# Designing a minibinder against ThiS

The target is the thiamine biosynthesis protein ThiS from Actinomycetes.

Target sequence: MTTPTITVTLHGETTTLPACTVADIVARVTGTDNPQGVAIAVNNHVVVRSTWDQPLADGDTIEVLTAVQGG

Starting binder sequence: SEEIREAAREMIARLREVIRENEEGAEELEEDIARDLENAAIALLQRLKKRAARAGSSSRPATRTMNFPYNGRNYRLTFELDGDTIRVRAEAVD

Predicted structure:
Amino acid sequence: MTTPTITVTLHGETTTLPACTVADIVARVTGTDNPQGVAIAVNNHVVVRSTWDQPLADGDTIEVLTAVQGG
Amino acid sequence: SEEIREAAREMIARLREVIRENEEGAEELEEDIARDLENAAIALLQRLKKRAARAGSSSRPATRTMNFPYNGRNYRLTFELDGDTIRVRAEAVD
Repeated sequence: MTTPTITVTLHGETTTLPACTVADIVARVTGTDNPQGVAIAVNNHVVVRSTWDQPLADGDTIEVLTAVQGG
Repeated sequence: SEEIREAAREMIARLREVIRENEEGAEELEEDIARDLENAAIALLQRLKKRAARAGSSSRPATRTMNFPYNGRNYRLTFELDGDTIRVRAEAVD
């Protein structure tokens, strides 16, 4: 009937989402499936782009790390 | 800034050295993975600079660590901002 939900912490704020992957968070936060200058950390571990299909789990802490040009 | 980009490249170089030291027959860190890690390093250093500037805490180094699992090992990446000085370290952790 409905997709299971998970609760994650995104940049210090608790958010409830349908079960999803790192790639889904990237798209949600950046507005694109292929952002430039972005890296992801889950539970303080770097998740490289080739493994963004990794599913997120209840209780995961996620950081979207944007490398700002010119800074 | 160029200083931040240079420090990020240094982190990747140090990580490659540590991987070679700790992995028999080590696979080279692929260029795509290296690019992702470089972007992570740049972002973290930018955040450290912004946090230090906003907080006004110039007497204490700002430090951030992040883990990178690779080939069944964890590597710890450490970034430190001490005034205007950036220091980076990579080490294998088991």

Every structure and binding effect described here is a computational prediction, not a measurement.

## Along helix 2

Problem: Would N39S, in the binder's second helix, be likely to compromise its hold on the target?

Solution: Unlikely; the predicted hold stays about the same. Binder N39 rests against G37 in a target loop, and the smaller serine does so too. The asparagine's amide seems to offer nothing that serine cannot replace. The starting design remains the incumbent, the best design so far.

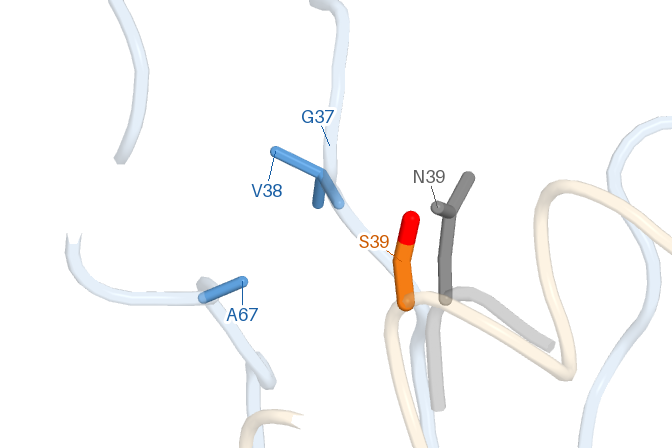
N39S near target G37, V38 and A67, with the old side chain gray, the new one orange and target residues blue. In every panel, a dashed line is a polar contact in that particular model; the description keeps to bonds found in a majority of the models.

Problem: Does N39I weaken predicted binding?

Solution: No, it strengthens it. Where asparagine meets only target G37, isoleucine also reaches V38 and A39 in the adjoining strand. A compact, branched hydrocarbon probably suits these nonpolar residues, covering them without burying a polar group. N39I is carried forward in the new incumbent.

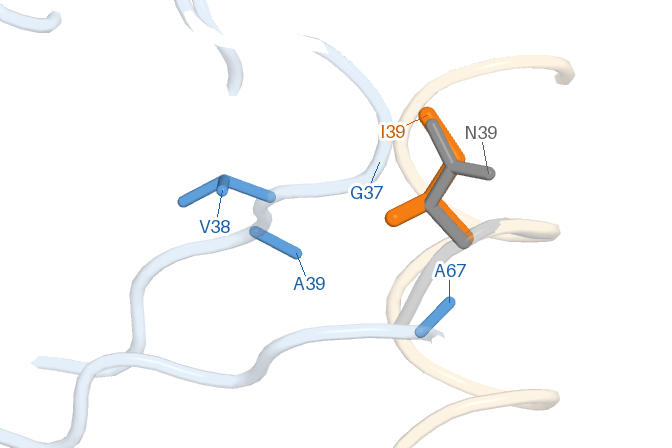
N39I with target G37, V38, A39 and A67.

Problem: Is it true, as a colleague thinks, that the D32E variant is predicted to bind more poorly than the incumbent?

Solution: No, predicted binding is comparable. Neither acid makes a lasting contact with the target from this position, so the charge is preserved and the extra length goes unused. Binder Q46 stops resting against target G71, at no evident cost. D32 stays.

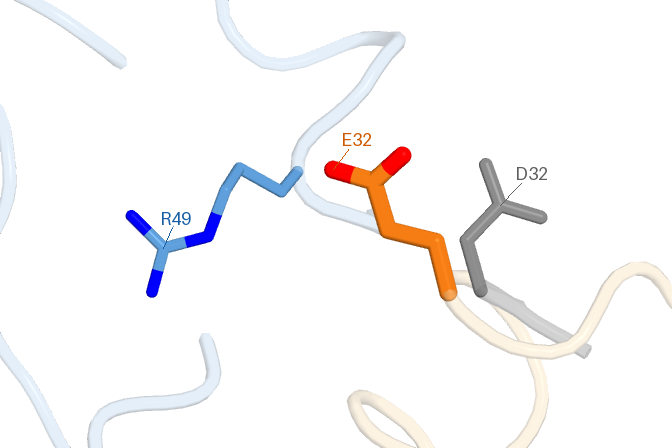
D32E beside target R49.

Problem: Would A43L be likely to loosen the binder's grip?

Solution: Yes, the modelled grip loosens. Binder A43 sits against target L65 and T66, and leucine extends this to V38, A39 and A67. However, binder I39 loses target V38 and A39, and binder I42 loses A67, although binder L37 gains V48. Leucine appears to displace its neighbours from surface they already cover, so the alanine is kept.

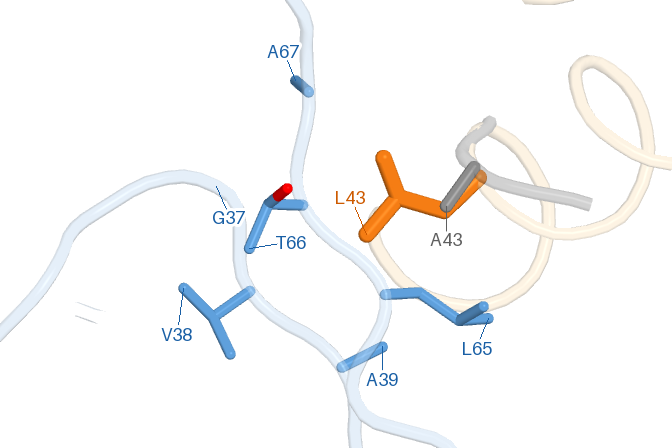
A43L among target V38, A39, L65, T66 and A67.

## Strand 1 and the adjoining helix face

Problem: Does M66L, in the binder's first strand, weaken predicted binding?

Solution: No, binding looks unaffected. Methionine lies across target A41, N44, H45 and V46, while the shorter leucine retains only N44 and V46. A flexible or branched aliphatic side chain seems adequate here, even with less coverage. The incumbent keeps M66.

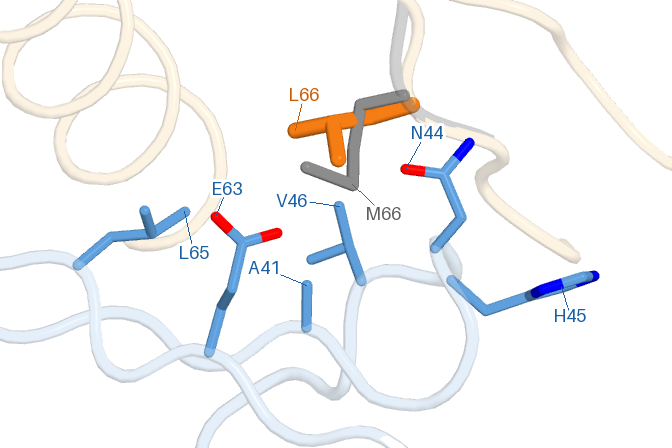
M66L with target A41, N44, H45 and V46.

Problem: Is a classmate right to expect the I39R variant to bind more poorly than the incumbent?

Solution: Yes, and the predicted loss is large. Arginine still meets target G37 but gives up V38 and A39. Binder M66 also loses target N44 and H45, and a new salt bridge from binder D36 to target R49 does not compensate. Since asparagine and serine also miss V38 and A39, arginine's length and charge probably add a penalty on this nonpolar patch. I39 stays.

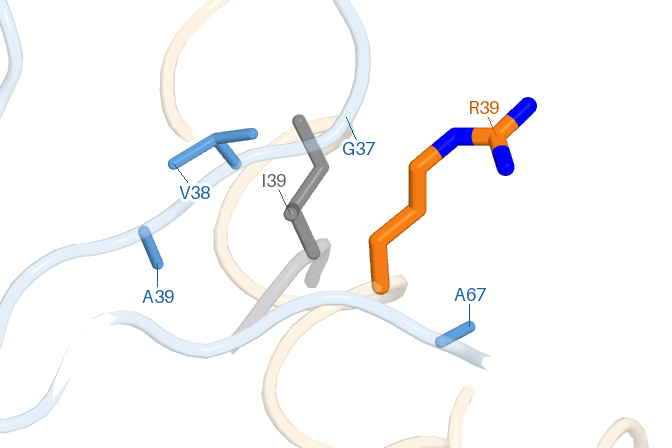
I39R with target G37, V38, A39 and A67.

Problem: Would A40Y in helix 2, together with N67T in strand 1, be likely to compromise the binder's hold?

Solution: Yes, the hold is predicted to suffer. Binder A40 only grazes target A39 and L65, whereas tyrosine presses against both, plus I40, A41 and V46. Binder L37 gains target V48, but binder I39 loses A39, M66 loses A41, and R47 loses its hydrogen bond to the target's V64 backbone.

Threonine at binder position 67 preserves asparagine's backbone hydrogen bonds to target N44 and V46 and its contact with H45. Crowding by tyrosine is therefore a plausible cause, though the pair cannot be separated. Neither substitution is kept.

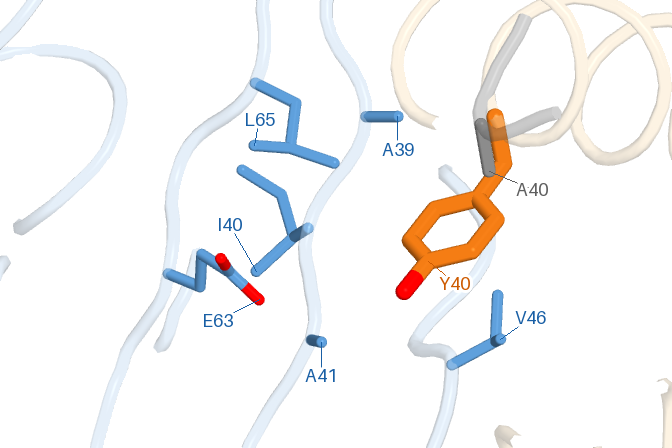
A40Y among target A39, I40, A41, V46 and L65.

Problem: Does R64N, in strand 1, weaken binding in the model?

Solution: Yes, it does. Binder R64 forms a hydrogen bond with target N44 and a salt bridge with E63. Asparagine, short and uncharged, holds on to neither. Nearby, binder M66 trades target A41, N44 and H45 for L65. Arginine's reach and positive charge probably anchor this end of the strand, and R64 is retained.

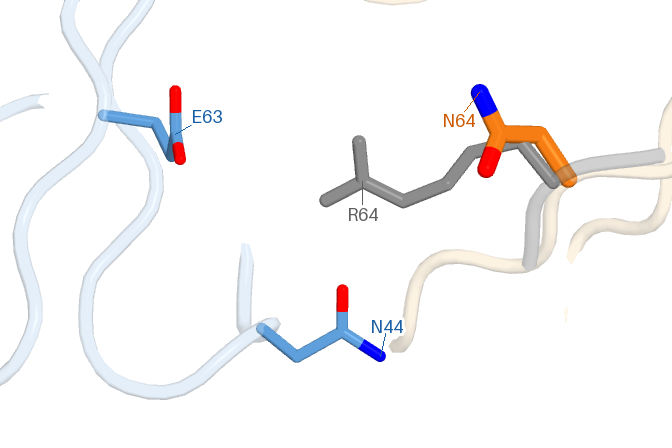
R64N with target N44 and E63.

Problem: A colleague expects the I39Y variant to bind more poorly than the incumbent. Do the predictions agree?

Solution: Yes, they side with the colleague. Tyrosine touches target G37 and A67 but misses V38 and A39, and binder D36 gains a salt bridge to target R49. Of the residues tried at binder position 39, only isoleucine covers V38 and A39, suggesting that shape matters more than sheer nonpolar area. I39 stays.

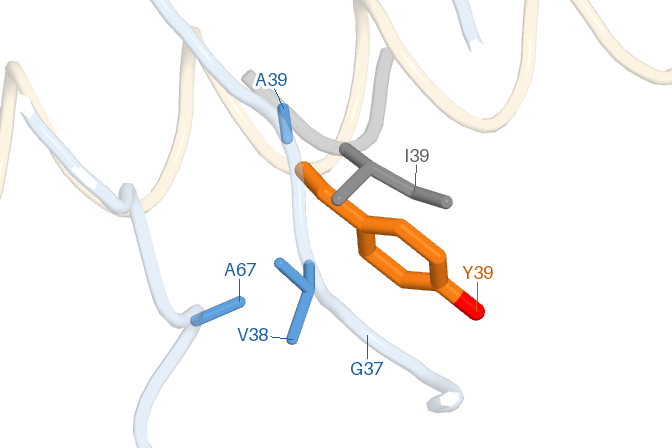
I39Y with target G37, V38, A39 and A67.

Problem: Would I4S in helix 1, combined with N67Y, be likely to loosen the binder's grip?

Solution: Unlikely; the computed grip is much the same. Binder I4 only brushes the target's terminal G71, and serine has no lasting contact. Tyrosine keeps asparagine's backbone hydrogen bonds to target N44 and V46 and still lies against H45, as backbone pairing can accommodate many side chains. Binder N74 gains a hydrogen bond to target H45, while binder T65 loses its backbone bond to N44. These changes may offset each other. Neither substitution is adopted.

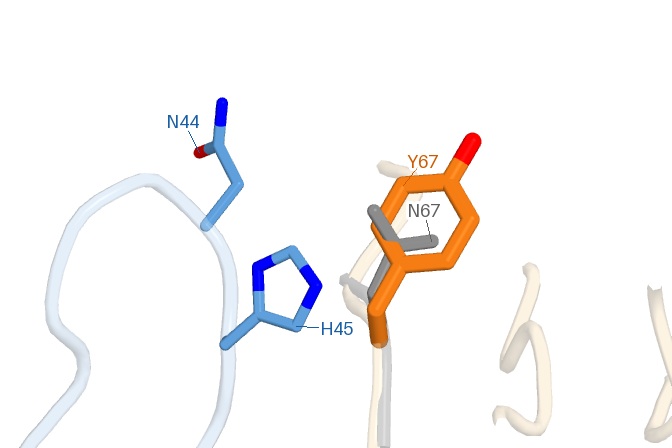
N67Y beside target N44 and H45.

Problem: Does P69A, in strand 1, weaken predicted binding?

Solution: No, binding appears unchanged. The proline ring leans on target H45, and alanine loses that contact. Elsewhere, binder F68 picks up target V48 and binder Q46 stops resting against G71. The proline contact looks dispensable, or is balanced by that of F68. The incumbent keeps P69.

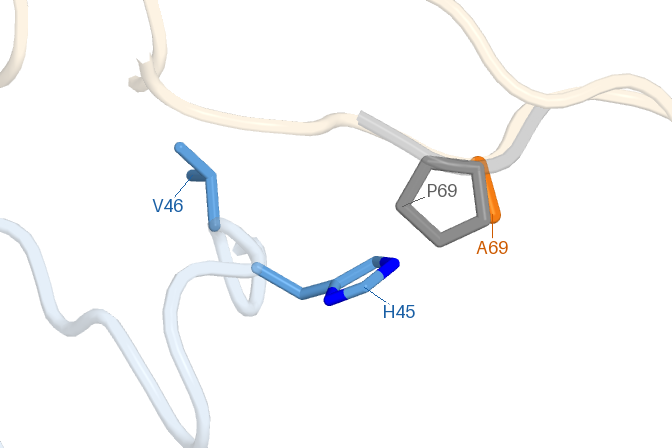
P69A near target H45 and V46.

## Where helix 2 meets the target's tail and R49 loop

Problem: Is it true, as a classmate predicts, that the variant with A43W and Q46V binds more poorly than the incumbent?

Solution: Yes, it is predicted to bind far more poorly. For all its bulk, tryptophan touches only target L65 and T66, as alanine does. Binder Q46 hydrogen-bonds to the backbone of V68 and G71 in the target's tail, which valine's side chain cannot do, and valine makes no lasting contact.

Binder I39 also loses target V38, I42 loses A67, and D36 swaps its bond to the target's R49 backbone for a salt bridge. Crowding and the loss of polar anchoring may both contribute. Neither substitution is kept.

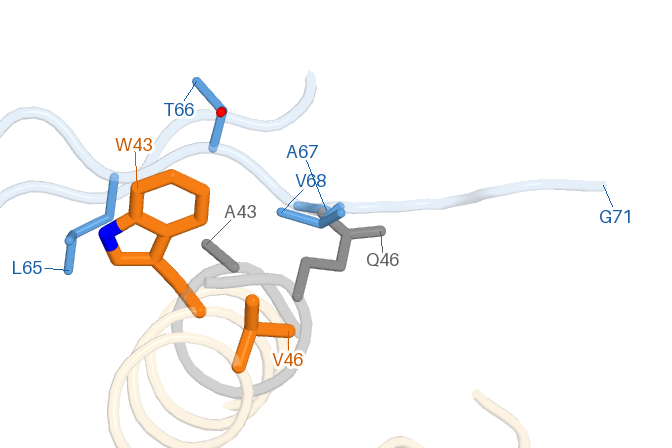
A43W and Q46V with target L65, T66, A67, V68 and G71.

Problem: Would D36W together with A43Y be likely to compromise the binder's hold?

Solution: Yes, severely, according to the prediction. In the incumbent, binder D36 touches target V48 and hydrogen-bonds to the R49 backbone, while binder A43 nestles against L65 and T66. The variant cannot be placed reliably on the target, so its contacts offer no explanation. Large rings on this helix face may prevent a close approach, but neither can be blamed alone. The incumbent stands.

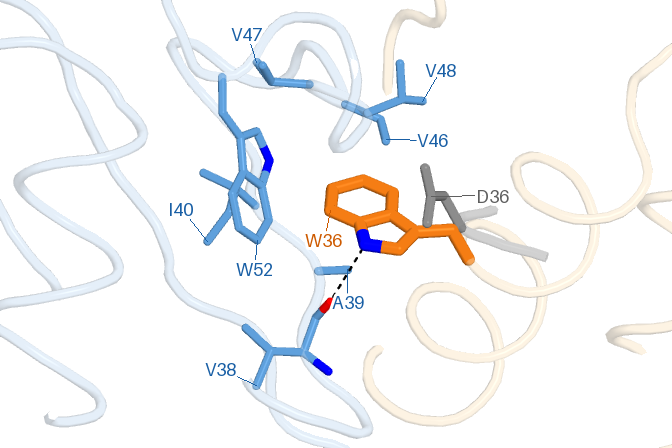
D36W near target V38, A39, I40, V46, V47, V48 and W52.

## The strand pairing and the surrounding surface

Problem: Do T65R and N67F, both in strand 1, together weaken predicted binding?

Solution: No, they strengthen it. Binder T65 makes a backbone hydrogen bond with target N44, whereas arginine has no lasting target contact. Phenylalanine preserves the backbone pairing with target N44 and V46 and lies against N44 as well as H45. Binder F68 gains target V48, and binder N74 gains a hydrogen bond to H45.

The ring may help by covering the paired backbones, but neither substitution is tested alone, and tyrosine here, alongside I4S, brings no predicted gain. The credit belongs to the pair, and both enter the new incumbent.

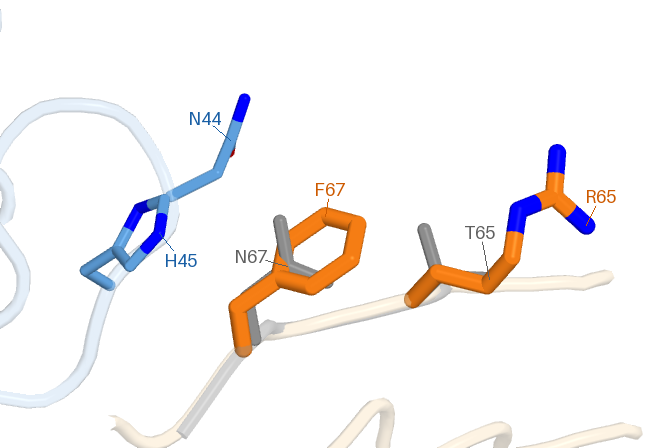
N67F and T65R beside target N44 and H45.

Problem: A colleague expects the variant with D32E and D36A to bind more poorly than the incumbent. Is that the prediction?

Solution: Yes, predicted binding is weaker. In this incumbent, binder D36 touches target V48 and R49, forming both a salt bridge with R49 and a hydrogen bond to its backbone. Alanine gives all of this up and merely skims target A39. Binder E32 forms a salt bridge with R49 that D32 lacks, while binder F68 loses target V48.

Because D32E alone makes little difference on the earlier incumbent, D36A is the likelier cause. A replacement charge pair apparently cannot match the aspartate's combined roles. Neither substitution is kept.

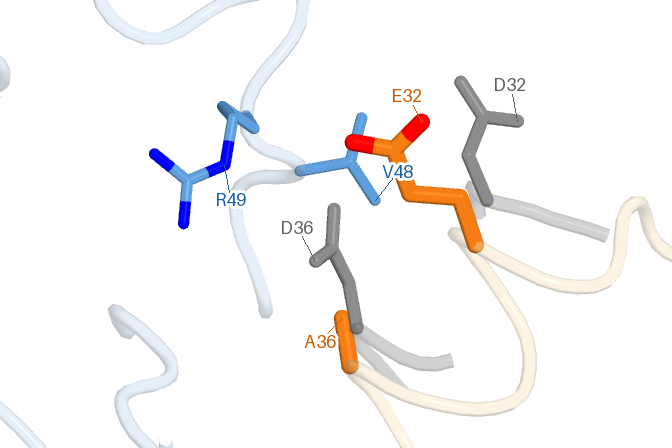
D36A and D32E with target V48 and R49.

Problem: Would A55E in helix 2, combined with M66F, be likely to loosen the binder's grip?

Solution: Yes, the modelled grip loosens. Binder position 55 makes no lasting target contact with either residue. Phenylalanine retains methionine's contacts with target A41, N44 and V46 but trades H45 for L65, and binder L44 loses target L65. Since leucine is tolerated at position 66, the rigid ring may be intruding on a neighbour's space, though an effect of A55E cannot be excluded. The incumbent is unchanged.

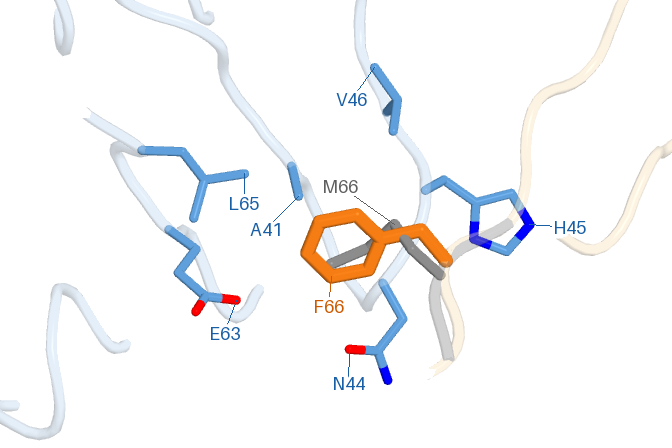
M66F with target A41, N44, H45, V46 and L65.

Problem: Do E3A in helix 1 and G25D in a binder loop together weaken predicted binding?

Solution: No, binding looks unaffected. Neither position engages the target before or after substitution, so removing an acid from one and adding one to the other probably matters little to the interface. Neither is carried forward.

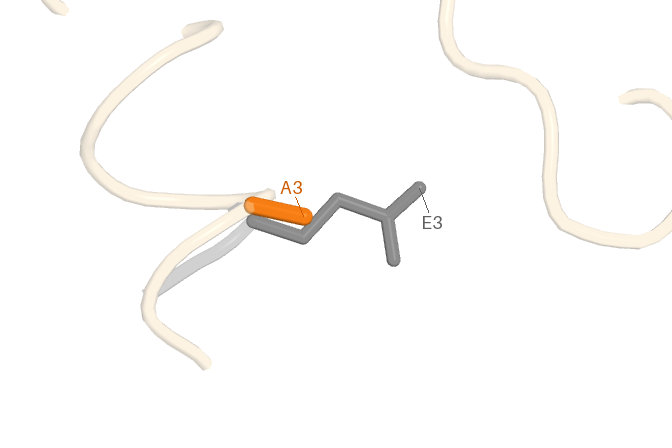
E3A, with no target residue close enough to be drawn.

## What the target wants from a binder

The best design carries N39I, T65R and N67F. It is predicted to bind far better than the starting design, with a confidently modelled interface.

Final binder sequence: SEEIREAAREMIARLREVIRENEEGAEELEEDIARDLEIAAIALLQRLKKRAARAGSSSRPATRRMFFPYNGRNYRLTFELDGDTIRVRAEAVD

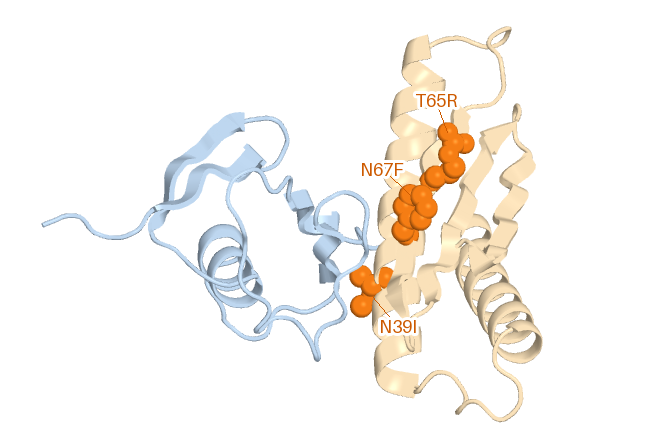
The final complex, with the target pale blue, the binder pale orange and side chains that differ from the start shown as orange spheres.

The predictions favor a close-fitting nonpolar face on helix 2. Binder position 39 does best with isoleucine, which covers target G37, V38 and A39. Small alanines at binder positions 40 and 43 appear to leave room for I39, for I42 against target A67, and for L44 against L65. Binder I33 and L37 extend this face to target V48 and V46.

They also favor polar anchors around that face: binder R64 reaching target N44 and E63, and binder D36 holding target R49. Binder Q46 bonds to the target's tail and R47 to E63 and the V64 backbone, though Q46 is changed only in a pair and R47 is untested.

Along strand 1, the predictions favor backbone pairing with target N44 and V46, phenylalanine at binder position 67 together with R65, and methionine or leucine at 66. Binder positions 3, 4, 25, 32 and 69 tolerate the substitutions tried.

The predictions argue against arginine or tyrosine at binder position 39, a larger side chain at 43, and giving up R64 or, probably, D36. Aromatic rings at 36, 40 and 66 are also suspect, although each appears only in a pair. On this target, a larger side chain seems to help only when it covers new surface without dislodging its neighbours.